# Side-chain changes in an antibody Fv against a Paenibacillus carrier domain

The binder covers a largely helical surface of a carrier domain-containing protein from Paenibacillus, where hydrophobic side chains lie among several acidic residues and a lysine. The binder is an antibody Fv. All structures and outcomes described here are computed, and none has been tested in the laboratory.

Target sequence: MSGEVKVADFNARFNEILQKNIELLTIDESVLQSDLETVGLNSISFVKLIVALENEFDVEFENEILIIDHFATLGHFKDGVQKLVEGQDH

Starting Fv: VH: EVQLVQSGAEVKKPGESLKISCKGSGYDFADSFVGWVRQMPGKGLEWMGDILPDISLTTYSEKFKVQVTISADKSISTAYLQWSSLKASDTAMYYCARGLGEGLPDDDDSDVYWGQGTLVTVSS VL: DIVMTQTPLSLSVTPGQPASISCRSSQSLDKYSSHTLLHWYLQKPGQSPQLLIYKVSNRASGVPDRFSGSGSGTDFTLKISRVEAEDVGVYYCSQSDFRTVTFGQGTKVEIK

In silico complex, binder last:
């Protein structure tokens, strides 16, 4: 199975979790380029998103991932999550 | 009007169990952190832990994580602090606070409200 | 855990005079976030604590402008420009970075 199949599976699962946790979003390229606060995340909803992602991917995020201001955009956050999940040998 | 109303004072003996409560009103209880803070007689404030009720996410101070259980029932907007076996050293005032937890207060939520406190006295 | 150290632990002030309380953290509070999560609380005699200042320098709702906060890194200060009788109590600094909440040991402010 190619890495392209795993990437598509990750994208679909991540987007589903994100849409469940951010009520005001249609997920497109402009949303991915937005900072997290602009897409409607705050400290509370970010914590909920992190927990939902941990449950979906059976991973535990490090403290550096848990800092909402660490990521310039939603896309940067998504990339960080993806690297962690793929580092777990899925 | 935001209010946190705590259960009444308790007088207990060592070895007894106890569950004290904190009922929140006037805000979205499930979507707000509730912190628990101990104040021993004549001493300062100690954070014990907090809970986000919507997802039952609890965080404990290392000092307290094996001594107490924090829980919530969002259907009645109530948080709980619980001991399975009290010690005399548990004698203290216990406060709950809405908006007190990791990452808070911040620019998005700076509203910290405290309960009136529950005095727990444990003596033989 | 981040240790918060307050000085002085007790302060006796003539009414109308300024007061200053220092709070030092065991590590930089700017390390984890661009939002420095350093707060100040007041506990008046016989009362629950109340928020005075959040994020170093922002006054909570209803807090008079004689209260001001400043600082960065590991060193923070609460100032009361003119102490009034209603300002007596114990002042606590607190940090709330992602992992923990800790309080300083408190500074008791009295009127002499």
């Amino acid at each position: 199975m190619s890495g392209e199949v795993k990437v598509a599976d990750f994208n679909a699962r991540f987007n589903e979790i994100l849409q469940k946790n951010i009520e005001l979003l249609t997920i497109d390229e402009s949303v991915l380029q937005s900072d997290l606060e602009t897409v409607g995340l705050n400290s509370i909803s970010f914590v909920k998103l992190i927990v939902a992602l941990e449950n979906e991917f059976d991973v535990e995020f490090e403290n550096e991932i848990l800092i909402i201001d660490h990521f310039a955009t939603l896309g940067h956050f998504k990339d960080g999550v993806q690297k962690l999940v793929e580092g777990q040998d899925h | 009007e935001v209010q946190l109303v705590q259960s009444g004072a308790e007088v207990k003996k060592p070895g007894e169990s106890l569950k004290i409560s904190c009922k929140g009103s006037g805000y979205d209880f499930a979507d707000s952190f509730v912190g628990w803070v101990r104040q021993m007689p004549g001493k300062g404030l100690e954070w014990m832990g907090d809970i986000l009720p919507d997802i039952s996410l609890t965080t404990y101070s290392e000092k307290f994580k094996v001594q107490v259980t924090i829980s919530a029932d969002k259907s009645i907007s109530t948080a709980y602090l619980q001991w399975s076996s009290l010690k005399a050293s548990d004698t203290a005032m216990y406060y709950c606070a809405r908006g007190l937890g990791e990452g808070l207060p911040d620019d998005d939520d700076s509203d910290v409200y405290w309960g009136q406190g529950t005095l727990v006295t444990v003596s033989s | 855990d981040i240790v918060m150290t307050q000085t002085p632990l007790s302060l006796s002030v003539t009414p109308g005079q300024p007061a200053s309380i220092s709070c030092r953290s065991s590590q930089s509070l700017d390390k984890y976030s661009s939002h420095t999560l350093l707060h100040w609380y007041l506990q008046k005699p016989g009362q629950s604590p109340q928020l005075l200042i959040y994020k170093v320098s922002n006054r909570a709702s209803g807090v008079p402008d004689r209260f001001s906060g400043s600082g960065s890194g590991t060193d923070f200060t609460l100032k009361i420009s003119r102490v009034e009788a209603e300002d007596v109590g114990v002042y606590y600094c607190s940090q709330s970075d992602f992992r923990t909440v800790t309080f300083g040991q408190g500074t008791k402010v009295e009127i002499k």

Binder residues carry the prefix H: or L: for the heavy or light chain, and target residues have none. Numbering is sequential along each chain and follows no antibody scheme. Each mutant is made from and compared with the reference, the best design up to that point, which is initially the starting Fv.

## H:F33L

H:F33, in CDR-H1, rests against I44 on a target helix. With leucine in its place, predicted affinity is about the same. The leucine still meets I44 and H:E102 joins it there, while H:D106 loses its hydrogen bond to S43. A sizeable aliphatic side chain seems able to stand in for the ring.

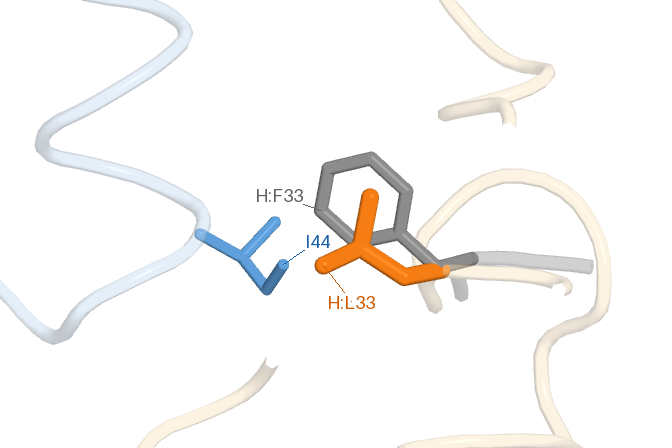
H:F33L beside I44, with the old side chain in gray, the new one in orange and the target residue in blue. The close-ups each come from a single predicted structure, whose polar contacts are dashed; the text counts only contacts that most of the models share.

## L:R99H

Histidine replaces L:R99 of CDR-L3, which lies against N63. The predicted effect is neutral. The histidine contacts L66 instead, and L:H35 leaves D69. The arginine makes no salt bridge to the target in this pose, which may be why its charge is dispensable here.

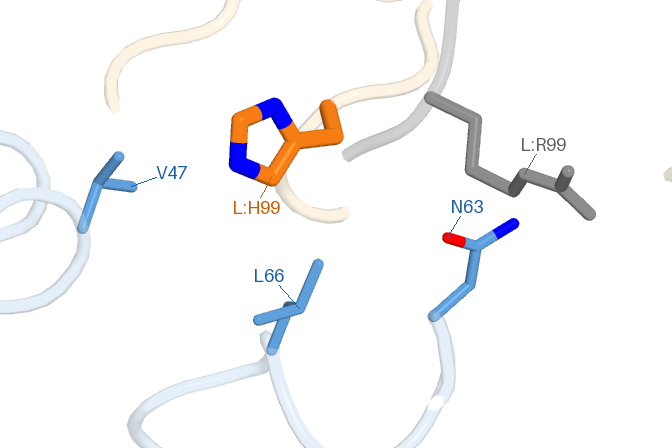
L:R99H with target residues V47, N63 and L66.

## H:L52A

H:L52, in CDR-H2, touches both I44 and K48. When it is shortened to alanine, predicted affinity is lower. The mutant cannot be placed reliably on the target, so its contacts are unknown. A methyl group is probably too small to span I44 and the hydrocarbon stem of K48.

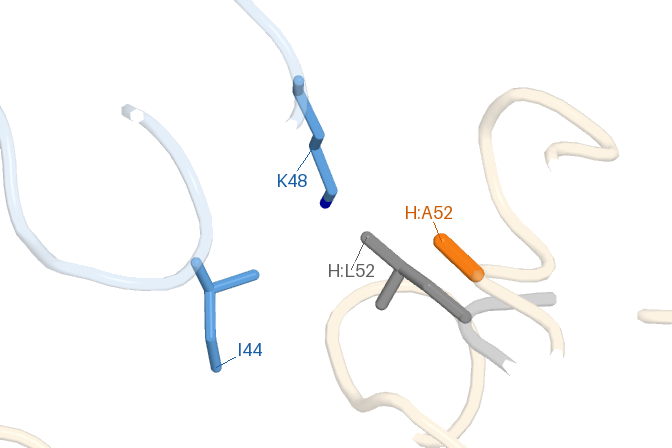
H:L52A with target residues I44 and K48.

## L:Y32L/L:H35Y

Both changes fall in CDR-L1, where L:Y32 grazes I67 and L:H35 leans on D69. Together they leave predicted affinity essentially unchanged. The new leucine only brushes H70, and the new tyrosine settles against I67. The loop appears to trade one modest contact for another.

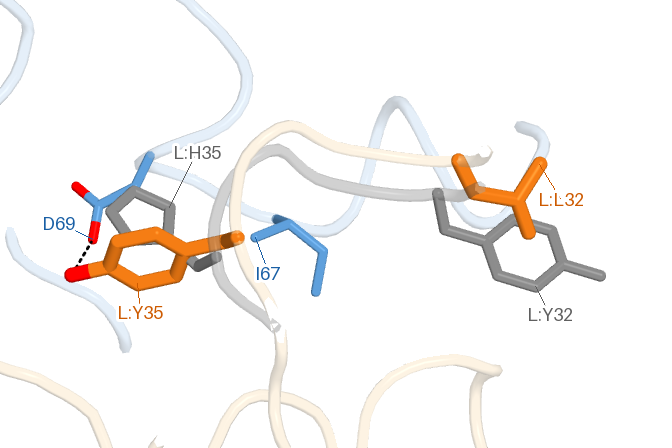
L:Y32L/L:H35Y near I67 and D69, with the previous binder superposed on the new pose.

## H:L57D

Aspartate replaces H:L57, a CDR-H2 residue in contact with V51. There is no appreciable predicted effect. The aspartate stays against V51, H:F33 gains V47, and the hydrogen bond from H:D106 to S43 disappears. Tolerance of a charge next to valine suggests that the position is partly exposed to solvent.

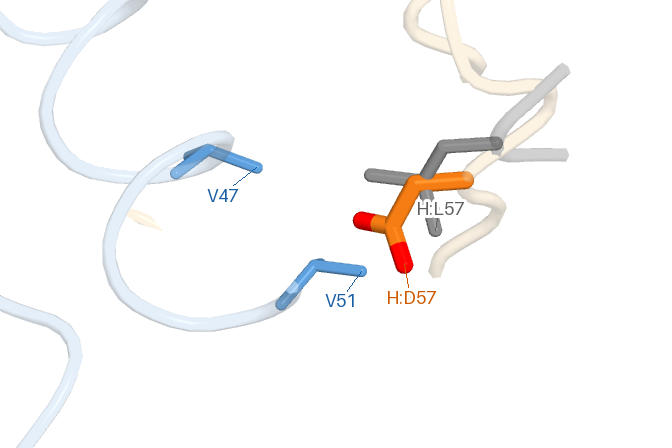
H:L57D with target residues V47 and V51.

## L:H35Y

L:H35, which contacts D69, now becomes tyrosine on its own. Predicted affinity stays level with the reference. The larger ring reaches both I67 and D69, while H:F33 picks up V47 and L:Y32 picks up H70. These added contacts evidently do not amount to a better interface.

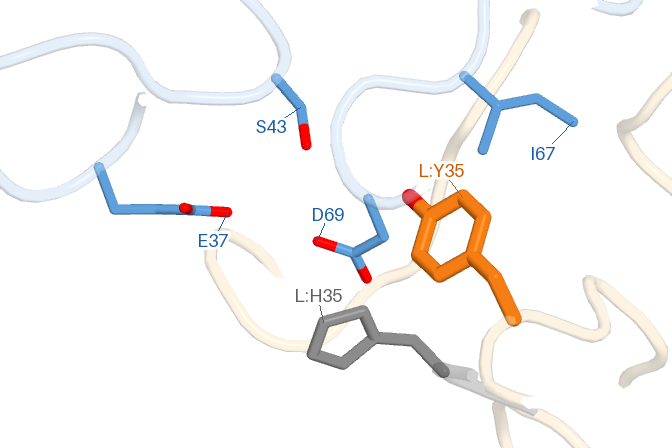
L:H35Y among target residues E37, S43, I67 and D69.

## L:H35D

The same histidine beside D69 is exchanged for aspartate. The predicted effect is again neutral, although the new carboxylate sits close to that of D69. Solvent may screen the repulsion, and the similar results for histidine, tyrosine and aspartate imply that little depends on this side chain. The starting Fv remains the reference.

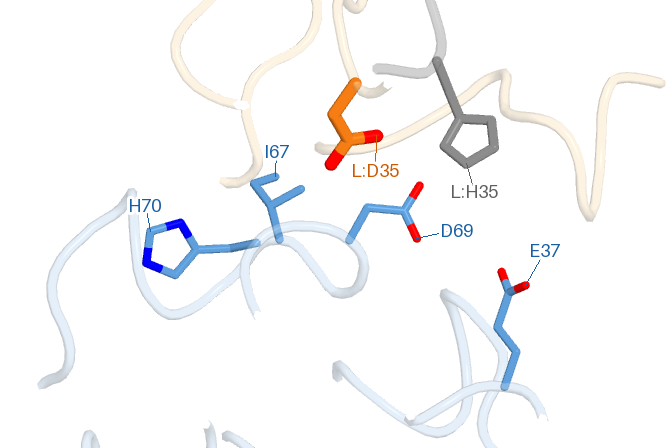
L:H35D among target residues E37, I67, D69 and H70.

## L:S33F

Phenylalanine replaces L:S33 of CDR-L1, which makes only a glancing contact with I67. Predicted affinity is higher, and this mutant becomes the reference. The ring itself finds no stable partner, but the pose shifts, bringing H:F33 onto V47 and H:E102 onto I44. The benefit may therefore be indirect, arising from better seating of the heavy chain on the helix.

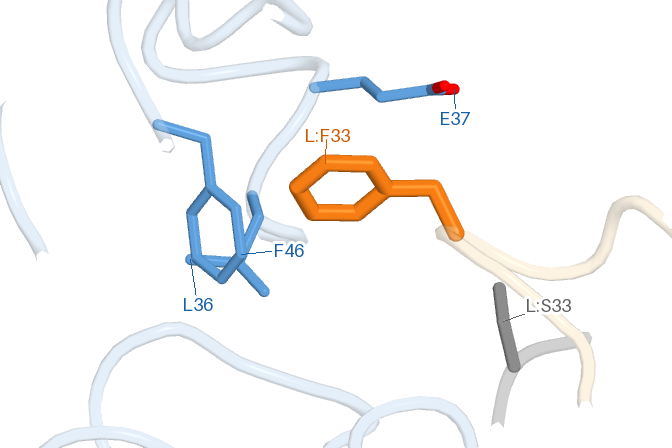
L:S33F with target residues L36, E37 and F46, the previous binder being superposed on the new pose.

## H:E102F

H:E102, in CDR-H3, lies against I44 in the new reference. Changing it to phenylalanine has a negative predicted effect. The ring contacts V47 instead, the Fv moves, and H:D108 meets N42. A rigid, bulky group may not fit where the flexible glutamate does, even beside a hydrophobic surface.

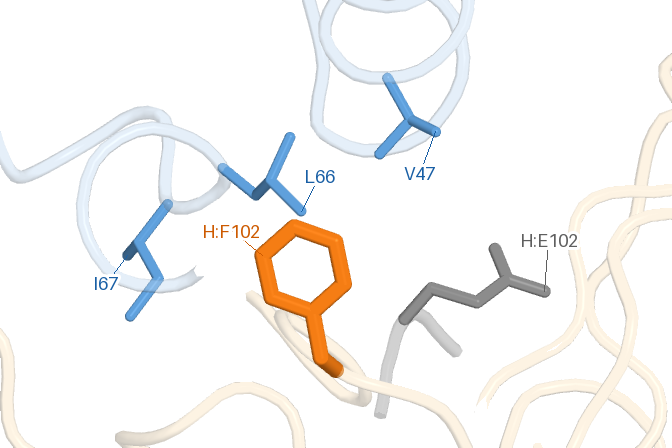
H:E102F near V47, L66 and I67, with the previous binder overlaid on the new pose.

## L:Y32D

Aspartate replaces L:Y32, which has no persistent target contact in the reference. Predicted affinity is lower. The aspartate also fails to engage the target, but the pose changes and H:E102 parts from I44. The tyrosine may help to shape CDR-L1, though no direct contact accounts for the result.

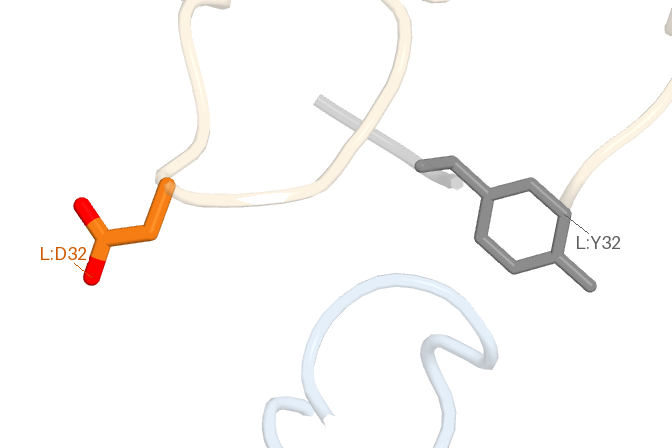
L:Y32D with the previous binder overlaid on the new pose and no target residue near enough to draw.

## L:Y32N

The same tyrosine, lacking a steady partner on the target, becomes asparagine. This too has a negative predicted effect. The asparagine makes no lasting contact, and in the shifted pose H:E102 loses I44, H:D108 approaches the like-charged E37, and L:R99 touches N63. Because asparagine is neutral, loss of bulk explains both mutants better than charge does. That reading also fits the earlier tolerance of leucine in a double mutant.

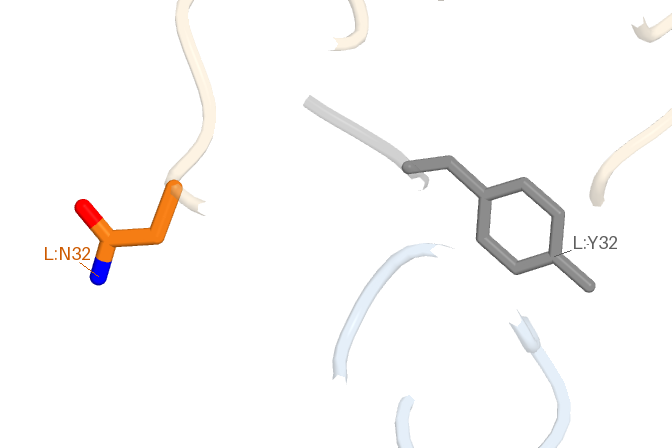
L:Y32N with the previous binder superposed on the new pose and no target residue within drawing range.

## L:D30P/L:S34G

Neither L:D30 nor L:S34, both in CDR-L1, holds a steady contact with the target. With proline and glycine in their places, predicted affinity is higher, and both changes pass into the reference. The pose shifts so that L:P30 rests on I67 and L:G34 forms a backbone hydrogen bond to D69. L:F33 now nestles against L41, N42 and I68.

Proline restricts the backbone, whereas glycine allows turns that other residues disfavor, so together they plausibly reshape the loop to present the phenylalanine. Removing an aspartate near an acidic surface may also help. The contributions of the two changes cannot be separated.

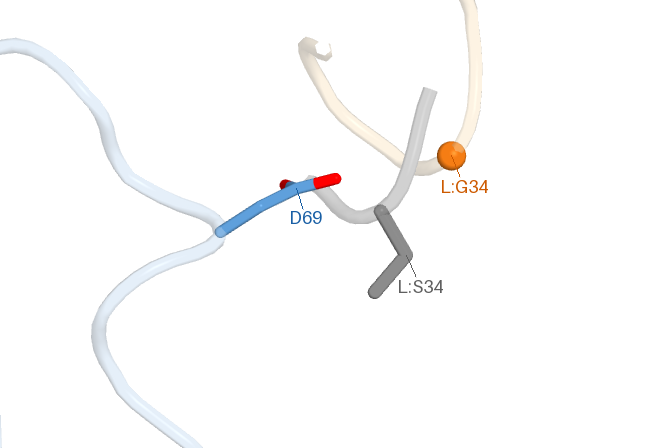
The L:S34G change beside target residue D69.

## H:L57Y

Tyrosine replaces H:L57, which still sits against V51. The predicted effect is positive, making this mutant the reference. The ring covers V47 as well as V51. Elsewhere, L:F33 adds S43 and L:R99 forms a hydrogen bond to the backbone of F61, while H:E102 leaves I44 and H:G103 loses a backbone hydrogen bond to S43. Given the earlier neutral result with aspartate, leucine probably contributes little here, and the advantage may lie in the longer reach of the ring.

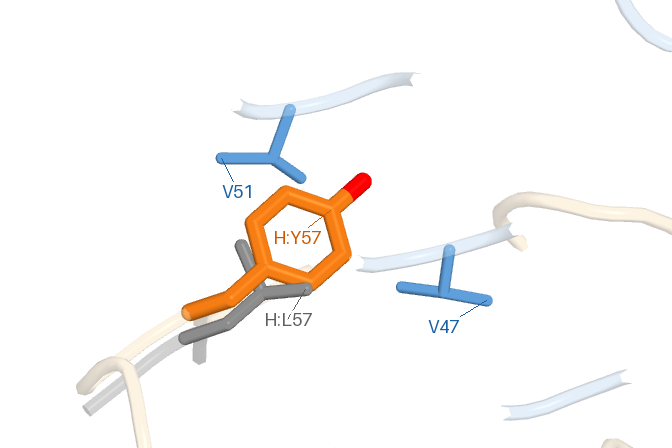
H:L57Y with target residues V47 and V51.

## L:S96G/L:F98L

In CDR-L3, L:S96 has no consistent target contact, whereas L:F98 fits against F46, V47, I50 and L66. The double mutant has lower predicted affinity. The glycine likewise finds no partner, and the leucine keeps F46 and V47 but falls short of I50 and L66. Incomplete filling of this hydrophobic patch is the likely cause, although added loop flexibility from glycine cannot be excluded.

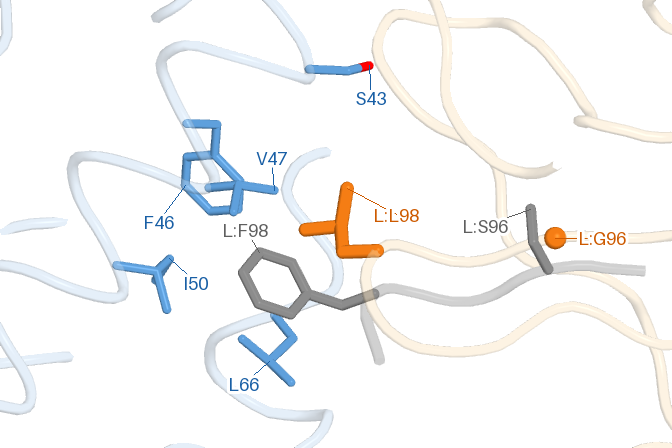
L:S96G/L:F98L with target residues S43, F46, V47, I50 and L66.

## H:F33V/H:Y57F

H:F33 contacts I44 and V47, and H:Y57 contacts V47 and V51. When they become valine and phenylalanine, respectively, predicted affinity is much lower. H:F57 retains both partners, but H:V33 scarcely reaches I44. L:K31 also gains D69, and L:F33 loses S43. The contacts point to valine being too short at a position that earlier accepted leucine, but loss of the tyrosine hydroxyl is not tested alone and may contribute.

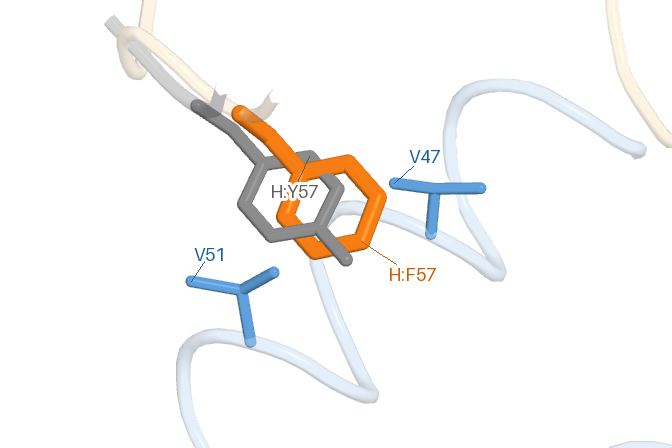
The H:Y57F change with target residues V47 and V51.

## H:I55L

H:I55 of CDR-H2, which lies across K48 and V51, is replaced by its isomer leucine. The predicted effect is strongly negative. Leucine touches the same residues, and the only contact lost is the packing of H:D54 against K48. The contacts do not explain so large an effect, though the β-branched shape of isoleucine may help to hold the loop around the lysine.

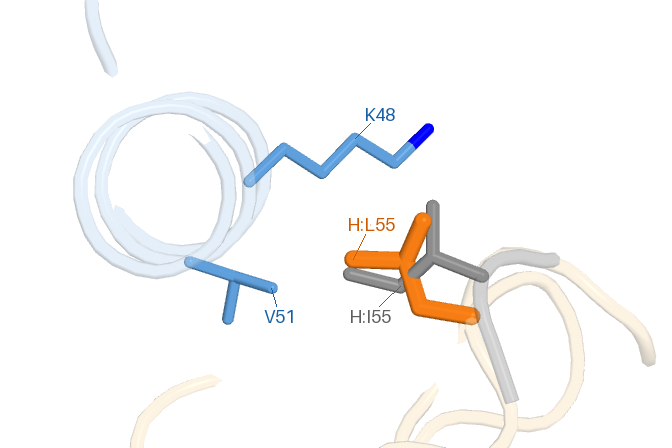
H:I55L with target residues K48 and V51.

## H:D31F/L:Y32H

H:D31, in CDR-H1, forms a salt bridge with K48, and L:Y32 rests on I67 in the current reference. Substituting phenylalanine and histidine gives far lower predicted affinity. H:F31 merely skims I44 and K48, and L:H32 hardly reaches D69. H:L52 and H:D54 no longer pack against K48, and L:F33 loses F46. Breaking the ion pair plausibly loosens the group around the lysine, but other replacements of L:Y32 are unfavorable alone, so either change could be responsible.

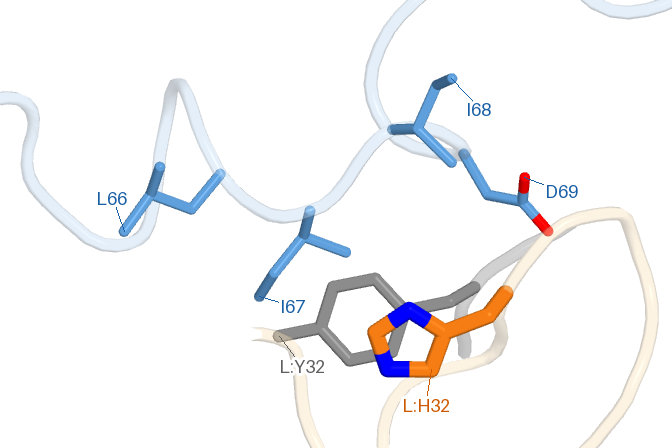
The L:Y32H change near target residues L66, I67, I68 and D69.

## L:R99N

In the current reference, L:R99 forms a salt bridge with E54, hydrogen-bonds to the backbone of F61 and lies against L66. Asparagine here has a large negative predicted effect. It retains none of these interactions and only brushes N63. New contacts of H:E102 with I44, H:G103 with S43 and L:Y32 with I68 do not compensate.

The length and charge of arginine appear necessary in this pose. Histidine is tolerated in the starting Fv, where the arginine touches only N63, so the value of a residue probably depends on how the rest of the binder positions it.

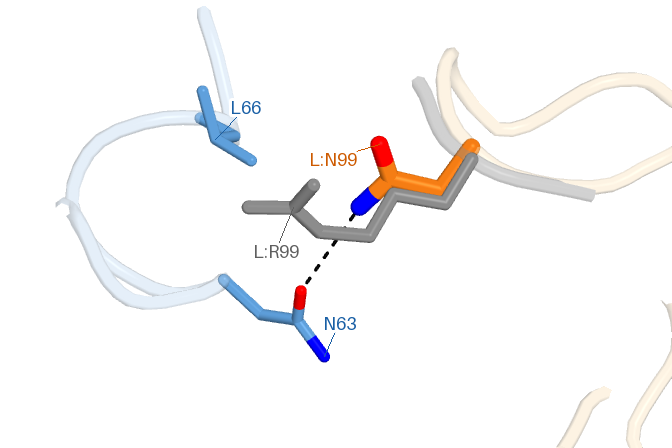
L:R99N near N63 and L66, with the previous binder superposed on the new pose.

## H:L57Y/L:D30P/L:S33F/L:S34G

The best design of the series combines these four changes. Its predicted affinity is much higher than that of the starting Fv, and its interface is modelled with confidence.

Final Fv: VH: EVQLVQSGAEVKKPGESLKISCKGSGYDFADSFVGWVRQMPGKGLEWMGDILPDISYTTYSEKFKVQVTISADKSISTAYLQWSSLKASDTAMYYCARGLGEGLPDDDDSDVYWGQGTLVTVSS VL: DIVMTQTPLSLSVTPGQPASISCRSSQSLPKYFGHTLLHWYLQKPGQSPQLLIYKVSNRASGVPDRFSGSGSGTDFTLKISRVEAEDVGVYYCSQSDFRTVTFGQGTKVEIK

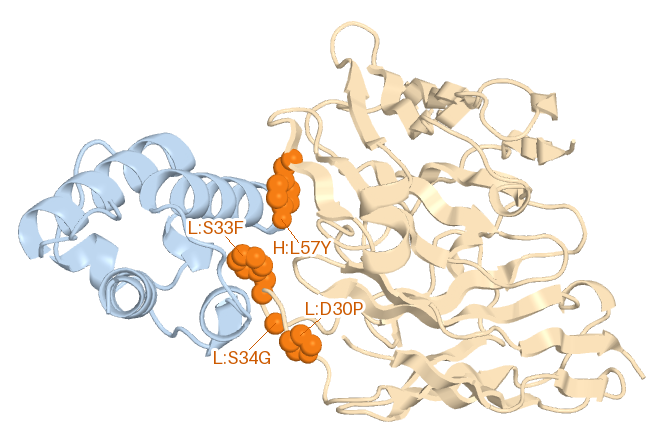
The final complex, with the target in pale blue, the binder in pale orange and side chains that differ from the start as orange spheres.

The predictions favor a binder that covers the hydrophobic helical face from I44 to V51 with large nonpolar side chains. H:F33 serves I44 and V47, H:Y57 spans V47 and V51, and L:F98 fills the patch formed by F46, V47, I50 and L66. Complementary charges border this core: H:D31 and H:D54 pair with K48, supported by H:L52 and the β-branched H:I55, while L:R99 reaches E54 and the backbone of F61. In CDR-L1, the favored arrangement has L:P30 and a bulky L:Y32 against I67, L:G34 hydrogen-bonded to D69, and the ring of L:F33 among L41, F46, I68 and their neighbors.

The predictions argue against truncating H:L52, altering the branching of H:I55, placing phenylalanine at H:102, or putting small polar residues at L:32 or at L:99 once it engages E54. Evidence from paired changes also cautions against valine at H:33, leucine at L:98 and loss of the acid at H:31. L:35 appears permissive, at least in the starting pose. Overall, the modelled interface rewards side chains of the right reach and shape more consistently than it rewards added hydrophobicity alone.